# Sequence changes in a nanobody against a YgjP-like metallopeptidase domain-containing protein

The target was a YgjP-like metallopeptidase domain-containing protein.

Target sequence: MLTIKLNEHIIQCHVVYGKGKKVSITMDLPYMVTIKAPNGTSNEMIQQLVEQHGEIILKKSALMQQALEGPQAKDYEEEGSGKFLFLGKEYALHELIKVEGLSEDELRANLKKFYFAECKRVIGERIGPYQQELKVKPKSIDIVESPTKWGSCSWDKKLTFNYRLAMAPPEVIDYVIIHELCHIHHMNHDRSFWRRVGSIMPDYKTKEDYLMRNGRAMTL

Starting nanobody, numbered sequentially rather than by an antibody scheme: QLQLVESGGGLVQAGGSLRLSCTASGRVDEMGWFRQGPGKEREFVASINSNSGSTYYADSVKGRFTISRDNAKNTLYLQMNSLKSEDTAVYYCAKFPVEYPDDNTIEIGPPDVWGKGTRVTVSS

Predicted structure:
Amino acid sequence: MLTIKLNEHIIQCHVVYGKGKKVSITMDLPYMVTIKAPNGTSNEMIQQLVEQHGEIILKKSALMQQALEGPQAKDYEEEGSGKFLFLGKEYALHELIKVEGLSEDELRANLKKFYFAECKRVIGERIGPYQQELKVKPKSIDIVESPTKWGSCSWDKKLTFNYRLAMAPPEVIDYVIIHELCHIHHMNHDRSFWRRVGSIMPDYKTKEDYLMRNGRAMTL
Amino acid sequence: QLQLVESGGGLVQAGGSLRLSCTASGRVDEMGWFRQGPGKEREFVASINSNSGSTYYADSVKGRFTISRDNAKNTLYLQMNSLKSEDTAVYYCAKFPVEYPDDNTIEIGPPDVWGKGTRVTVSS
């Protein structure tokens, strides 16, 4: 275990050596990374690479930490409207699920099922036109629970989407769809990746900002 | 196809200063300086991120060396102050391939383009 200080943060690094020629830094949890490095890579080289990319490591770790912390516990028994998000709007719990005769644990489980089902439905309704415009076909599309990611694209073109996206406005859901579909062409977040995202959604930064500001509130 | 050309090396007295330049024949996003001292392996000196402007230095040169870039000229600079005899080396400019295969992963390849190097000799 290698530890590296970046500003005021300590990064815990699990280093795995292998025969590849690339160094990969994967953020498993906030401020915890797995580093896959070529055999013979020195700790000094690993430290310099982590420091060289420290800004993005810290940014992603902060986003991951915000996602893990979530808002204060929701009050499933409180009367009133506007407590539970769906497609960017606030609803009373009974507007979304059956509430009568259910415990808090049952309400939470049923709300989770509601968000999973609606996330699948909404993404299924909206992804097709973007697939056509981008000329891509994912191998699979799955709705998942993830503490750290709104969506992902594997190297073999499997897409996942966080069920919590059902809480976001439809245009924010579209941003995540476009973002993950663009990864089929550009596995990295380079200039070509963002140019392609921007060609579909010129105002994508506002949607990114929405997720950054509101992600903690988008929880059970 | 992409070429990196270093210049500015020479002989300098300990405590002195020298400025190295590296001109790229095209746009390069990630660049850095490496050096190879007599009988030693090539080692990292400094790098700069093209987008953020963030700089990173080997511990042995922190506070003495400053990396900078001029994007309009595709030129990378290394200002070396308070030079020591241990700074004697051939200095190379290099390009890194950096990719982001997913939102939580950074992949850094080995430098894939190197300059020919410029020699710096620090005398006592």

All structures and effects on binding were computed, not measured.

## 1. E30L and S50T

With E30L and S50T, predicted affinity came out ahead of the starting design's. Binder Glu30 had hydrogen-bonded to target Gln52, whereas Leu30 only grazed Gln52 and His53. Position 50 made no lasting contact before or after. Elsewhere, binder Ser54 settled against target Gln52, and binder Ile106 left target Ile56. These contacts did not clearly explain the gain. The candidate became the baseline for subsequent changes.

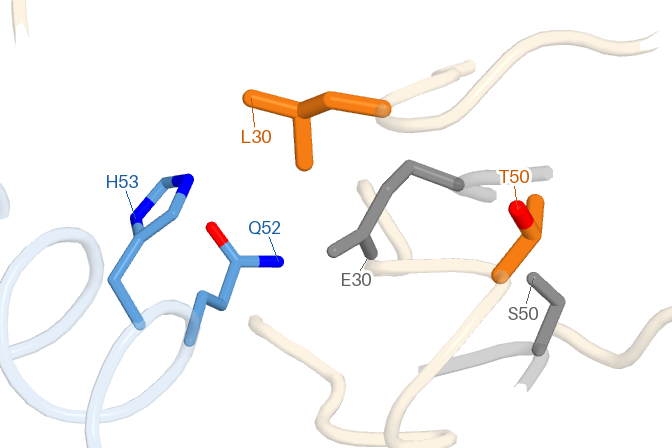
E30L and S50T with target Gln52 and His53, showing old side chains in gray, new ones in orange and target residues in blue. Dashes in these pictures mark polar contacts in a single prediction; the text follows the consensus of the predictions, so the two can differ.

## 2. N49D and V98I

N49D with V98I was modelled as a probable impairment, and the baseline stood. Binder Asp49 lost the hydrogen bond from Asn49 to the backbone of target Gln52, plausibly because a carboxylate cannot replace an amide donor. Binder Ile98 made only marginal contacts, as valine had, and binder Tyr100 no longer rested against target Ile56.

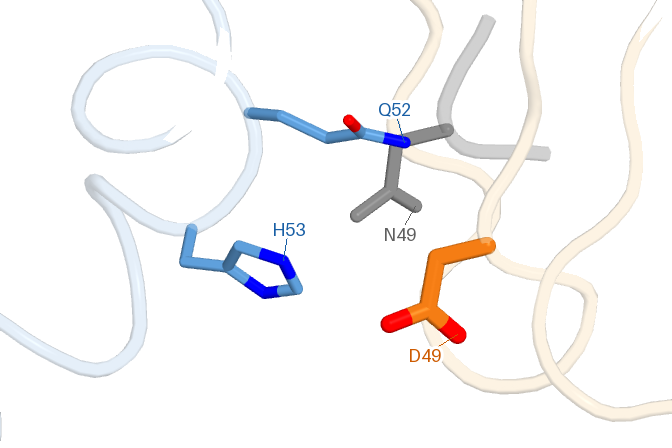
N49D with target Gln52 and His53.

## 3. V28P and T55A

In the predictions, V28P with T55A appeared to boost binding, and both were carried forward. Binder Pro28 gained a glancing contact with target Arg191, while binder Ala55 brushed target Gln52 as threonine had. Proline may have stiffened its loop, but the contacts offered little explanation.

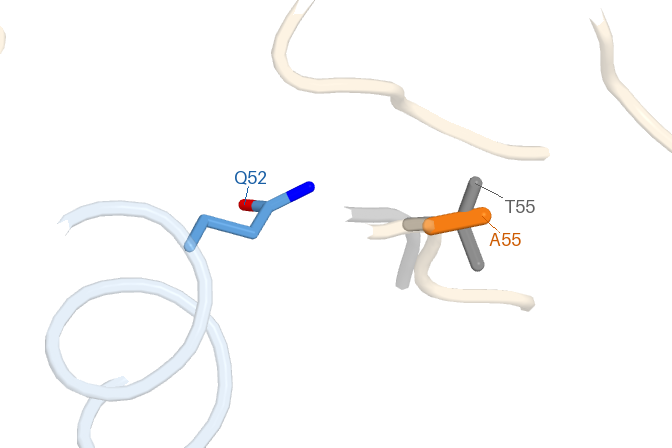
T55A with target Gln52.

## 4. N49S and Y100P

The candidate with N49S and Y100P was predicted to bind far more loosely than the baseline and was dropped. It could not be placed reliably on the target. In the baseline, binder Asn49 bonded to the backbone of target Gln52, and binder Tyr100 lay against target Ile56, Asn188, His189 and Asp190, with a backbone hydrogen bond to Asn188. Proline removed the aromatic ring and restricted the backbone, while serine shortened the donor at position 49. Either could have contributed.

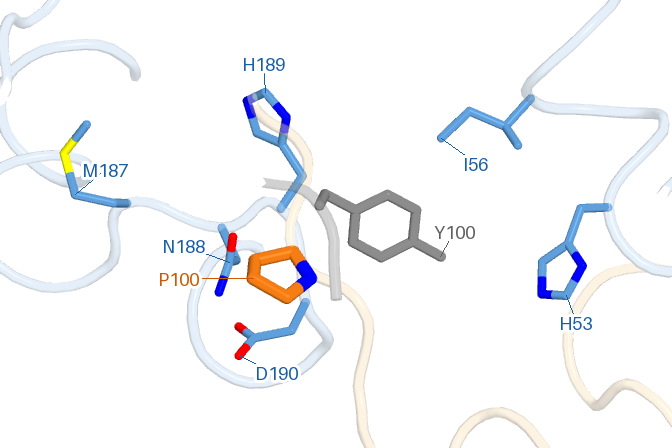
Y100P laid onto the earlier design's pose, with target His53, Ile56 and Met187 through Asp190.

## 5. D29E and N51D

Binding was modelled for D29E with N51D, which helped, and the pair joined the baseline. Binder Glu29 gave up the salt bridge from Asp29 to target Arg191 and only skimmed target His53. Binder Asp51 lacked even the faint Arg191 contact of Asn51. The contacts in this structure did not account for the improvement.

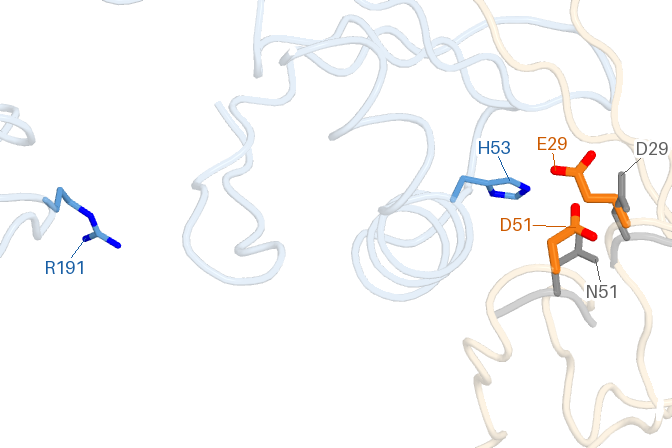
D29E and N51D with target His53 and Arg191.

## 6. L30Q and F96Y

Per the model, L30Q with F96Y probably raised affinity, and both were kept. Binder Gln30 hydrogen-bonded to target Gln52 and His53, which leucine had only grazed, suggesting that a long, neutral amide suited this polar patch. Position 96 had no persistent contact either way, although its effect was not isolated.

Binder Arg27 and Val98 gained packing against target Arg191 and His53, respectively, and binder Tyr100 gained a backbone bond to target Asn188. Binder Ile106 and Ile108 lost packing against target His53 and Leu49.

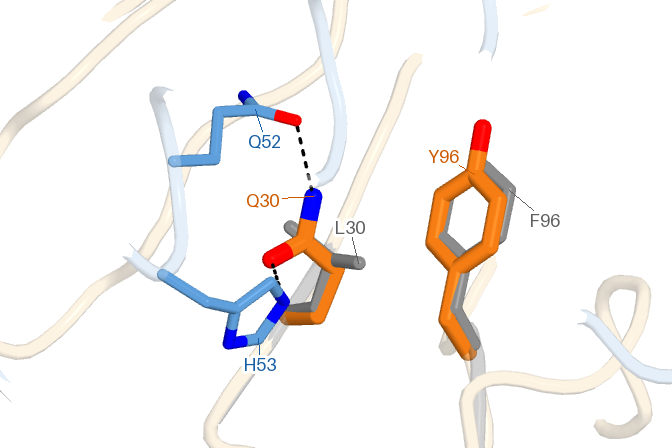
L30Q and F96Y with target Gln52 and His53, the old binder laid onto the new pose.

## 7. T50Q and I108W

With T50Q and I108W, predicted affinity came out far behind the baseline's, and neither was kept. Binder Thr50 by now hydrogen-bonded to target Arg191, a bond that Gln50 lost. Binder Trp108 retained backbone pairing with target Val23 and spread its packing from His53 to Val23, Ile25 and Leu49. However, binder Asn49 and Ser54 lost their bonds to target Gln52, suggesting that the bulky indole may have shifted the nanobody.

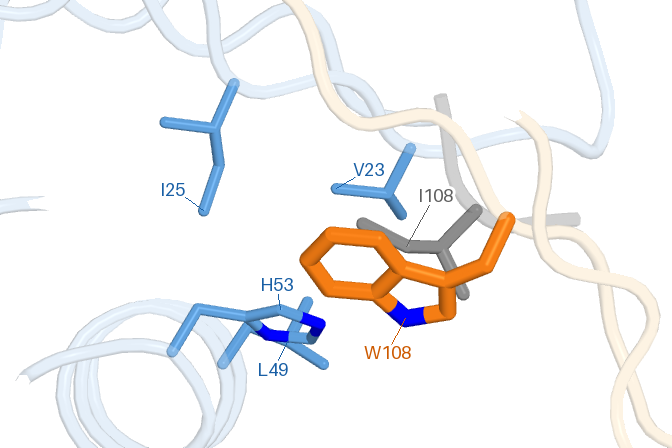
I108W with target Val23, Ile25, Leu49 and His53.

## 8. T50W and P110D

T50W with P110D was a probable impairment in the model and was set aside. Binder Trp50 also lacked threonine's hydrogen bond to target Arg191. Binder Pro110 had rested against target Lys21, whereas Asp110 hardly reached it and formed no salt bridge despite the opposite charge. Either loss could explain the result.

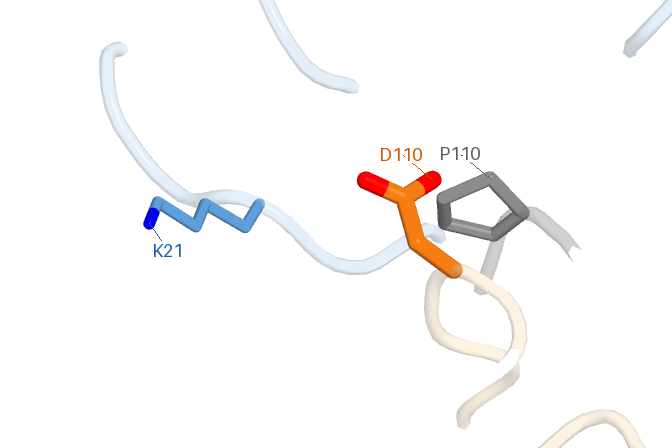
P110D with target Lys21.

## 9. V98Q and Y100F

In the predictions, V98Q with Y100F appeared to compromise binding severely, so the baseline stayed. Binder Gln98 replaced valine's packing against target His53 with a hydrogen bond. Binder Phe100 still lay against target Ile56 and His189, but left Asn188, and its backbone bond moved to His189. The tyrosine hydroxyl, a compact nonpolar residue at position 98, or both may have mattered.

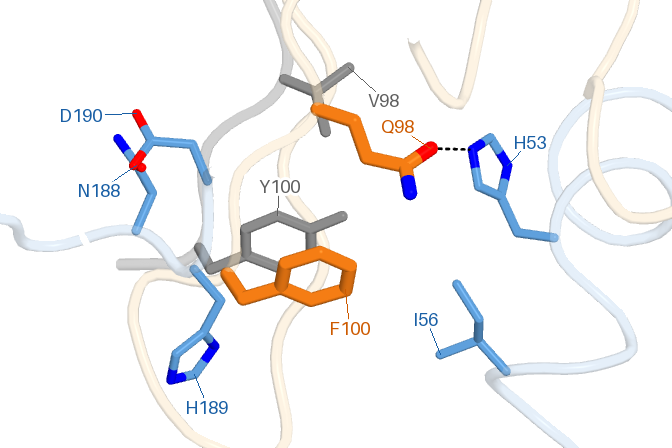
Y100F and V98Q with target His53, Ile56, Asn188, His189 and Asp190.

## 10. D51Y and Y56L

The candidate with D51Y and Y56L was computed to bind far more loosely and was discarded. In this baseline, binder Asp51 formed a salt bridge with target Arg191, whereas Tyr51 found no stable partner. Binder Leu56 preserved tyrosine's contact with target Gln48, making the lost charge pair the likelier cause.

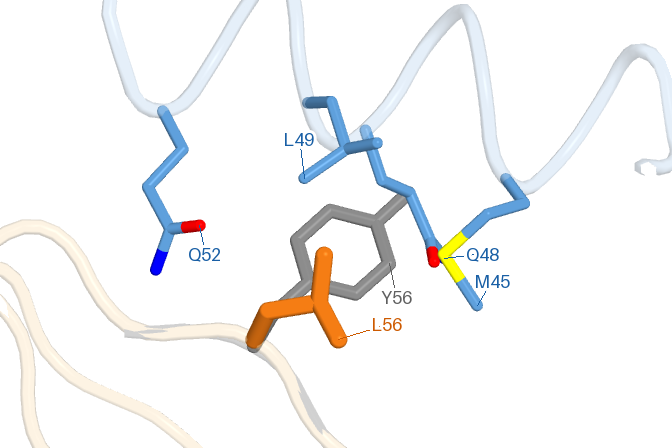
Y56L with target Met45, Gln48, Leu49 and Gln52, the old binder laid onto the new pose.

## 11. P28T and D103P

Binding was modelled for P28T with D103P, which neither helped nor hurt appreciably, leaving the baseline unchanged. Binder Thr28 brushed target Arg191 as proline had. Binder Pro103 traded a backbone hydrogen bond to target Lys60 for faint contacts with Lys60, Glu208 and Met212. Binder Tyr100 left target Asn188 and bonded to His189, so the similar shift in candidate 9 was probably insufficient to explain that decline.

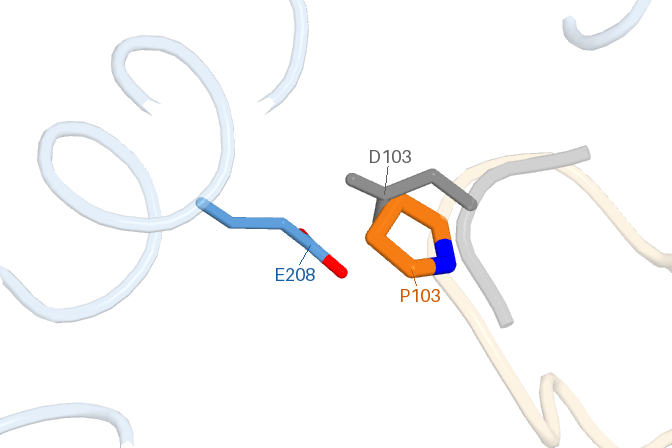
D103P with target Glu208, the old binder laid onto the new pose.

## 12. D51G and E99G

With D51G and E99G, predicted affinity fell far behind the baseline's, and both were rejected. The glycines removed the salt bridges from binder Asp51 to target Arg191 and from binder Glu99 to target Lys22. Binder Arg27 also parted from Arg191, and binder Tyr100 lost its bond to target Asn188. Lost charge pairing was a plausible cause, perhaps compounded by more flexible loops.

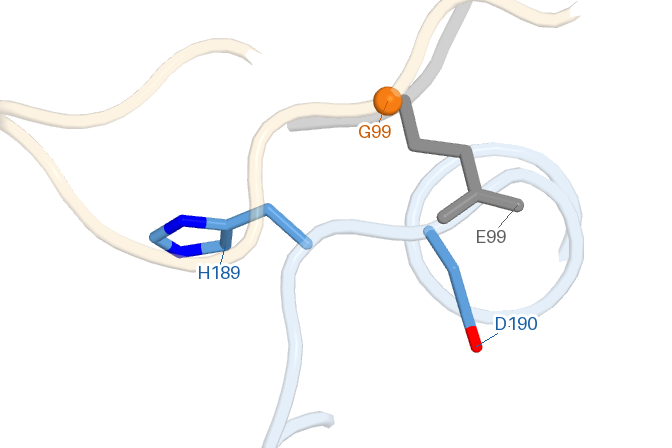
E99G with target His189 and Asp190, the old binder laid onto the new pose.

## 13. Q30N and S54N

Q30N with S54N was modelled as a large impairment and was not adopted. Binder Asn30, a methylene shorter than glutamine, lost the hydrogen bonds to target Gln52 and His53, probably for lack of reach. Binder Asn54 gave up serine's backbone bond and packing with Gln52 and merely grazed target Glu55. The bond from binder Asn49 to Gln52 also disappeared.

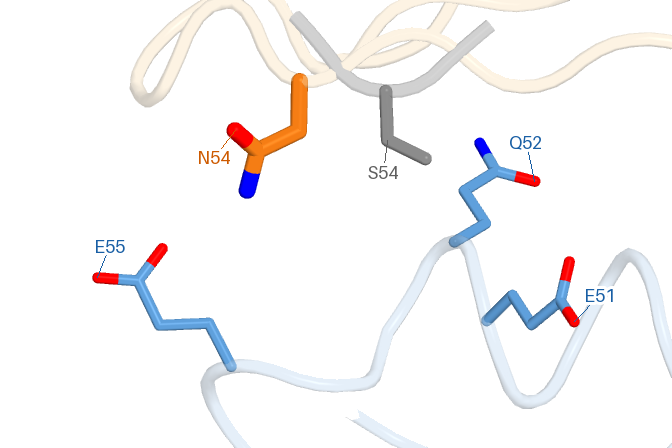
S54N with target Glu51, Gln52 and Glu55.

## 14. N49T and V98H

In the predictions, N49T with V98H appeared to weaken binding greatly, and the baseline was retained. Binder Thr49 sat against target Gln52 without bonding to its backbone, binder His98 barely engaged target His53, and binder Tyr100 lost its bond to target Asn188. This fitted a preference for Asn49 and Val98, although neither was ever changed alone.

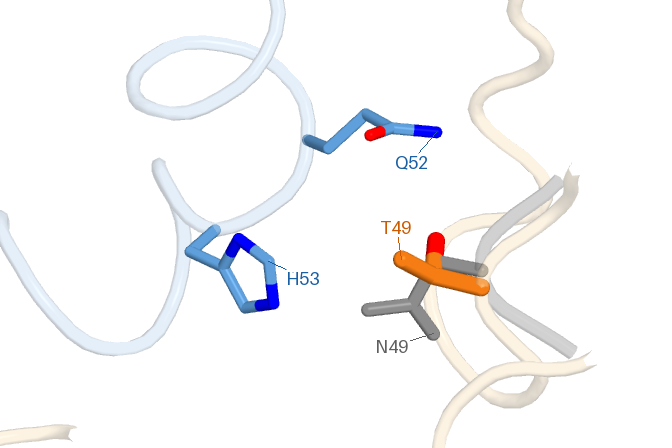
N49T with target Gln52 and His53.

## 15. P28W and Y100L

The candidate with P28W and Y100L was predicted to be looser than the baseline and was dropped. Neither new side chain held a consistent contact. Leucine forfeited the interactions of binder Tyr100 with target Ile56, Asn188 and His189, perhaps because spanning them required a broad ring. Binder Arg27 also withdrew from target Arg191.

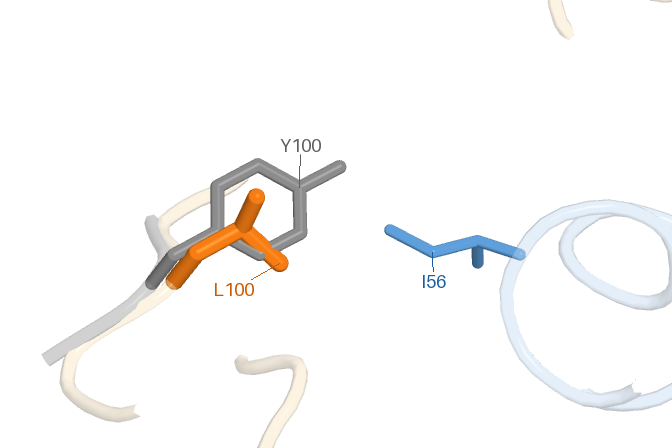
Y100L with target Ile56, the old binder laid onto the new pose.

## 16. P101D and T105Y

Binding was modelled for P101D with T105Y, which hurt it badly, and neither was kept. No dependable binding arrangement emerged, so the new contacts were unknown. Binder Pro101 had lightly touched target Asn188, and binder Thr105 had hydrogen-bonded to target Thr26. Removing proline may have loosened the loop, or tyrosine may have crowded the paired strands.

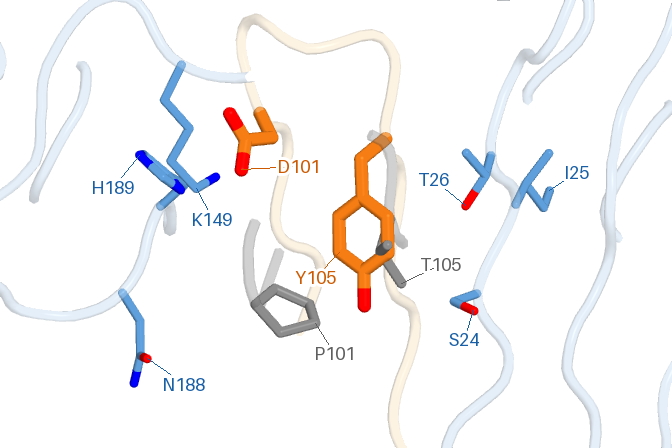
T105Y and P101D with target Ser24, Ile25, Thr26, Lys149, Asn188 and His189.

## 17. E107I and I108L

Per the model, E107I with I108L probably lowered affinity, and the baseline stood. Binder Ile107 lay against target Lys22 but could not reproduce glutamate's salt bridge. Binder Leu108 kept the backbone pairing with target Val23 and packing with His53, and added Leu49. As with Trp108, binder Asn49 and Ser54 lost their bonds to target Gln52, hinting that shape at position 108 influenced the wider fit. Binder Gln30 also lost its bond to target His53.

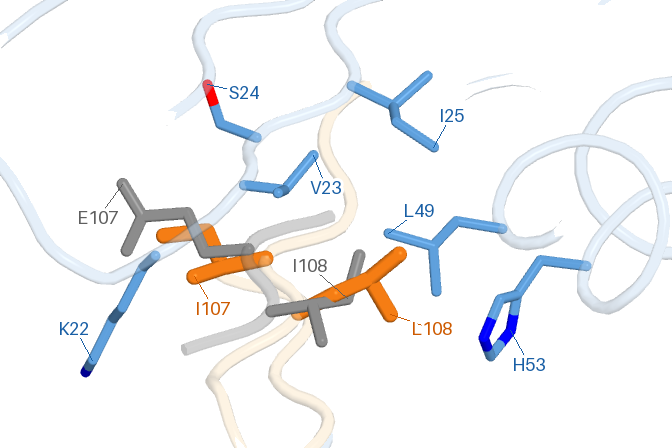
I108L and E107I with target Lys22 through Ile25, Leu49 and His53.

## Final design

Candidate 6 was the best overall, carrying V28P, D29E, E30Q, S50T, N51D, T55A and F96Y relative to the start. Its predicted binding was far better than the starting design's, with moderate confidence in the modelled interface.

Final sequence: QLQLVESGGGLVQAGGSLRLSCTASGRPEQMGWFRQGPGKEREFVASINTDSGSAYYADSVKGRFTISRDNAKNTLYLQMNSLKSEDTAVYYCAKYPVEYPDDNTIEIGPPDVWGKGTRVTVSS

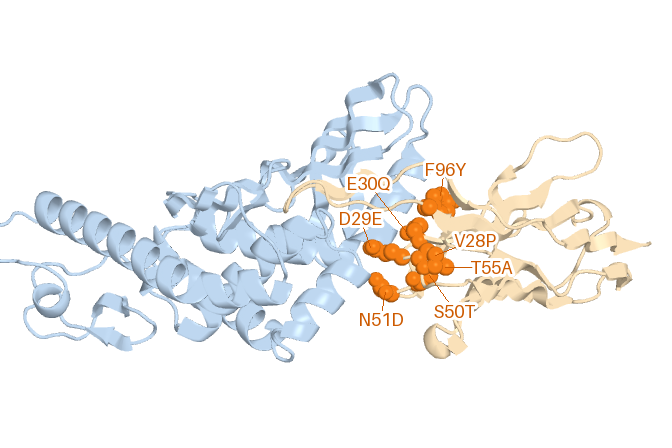
The final complex, with the target in pale blue, the binder in pale orange and side chains differing from the start as orange spheres.

## What the predictions favored

The predictions favored a binder strand in which Asn104, Ile106 and Ile108 paired through the backbone with target Met27, Ile25 and Val23, supported by a bond from binder Thr105 to target Thr26. Around target Gln52 and His53, they favored neutral amides of suitable length at binder Gln30 and Asn49, a small Ser54 and a compact, nonpolar Val98. Binder Tyr100 bridged target Ile56 and the loop containing His189. Acidic side chains suited the basic patches, with binder Asp51 facing target Arg191, aided by Thr50, and binder Glu99 and Glu107 facing target Lys22.

Because changes came in pairs, these individual preferences remained inferences. The predictions argued against removing those acids, shortening Gln30, replacing Asn49, Val98 or Tyr100, enlarging Thr50 or Thr105, and reshaping Ile108, even where the replacement added local contacts.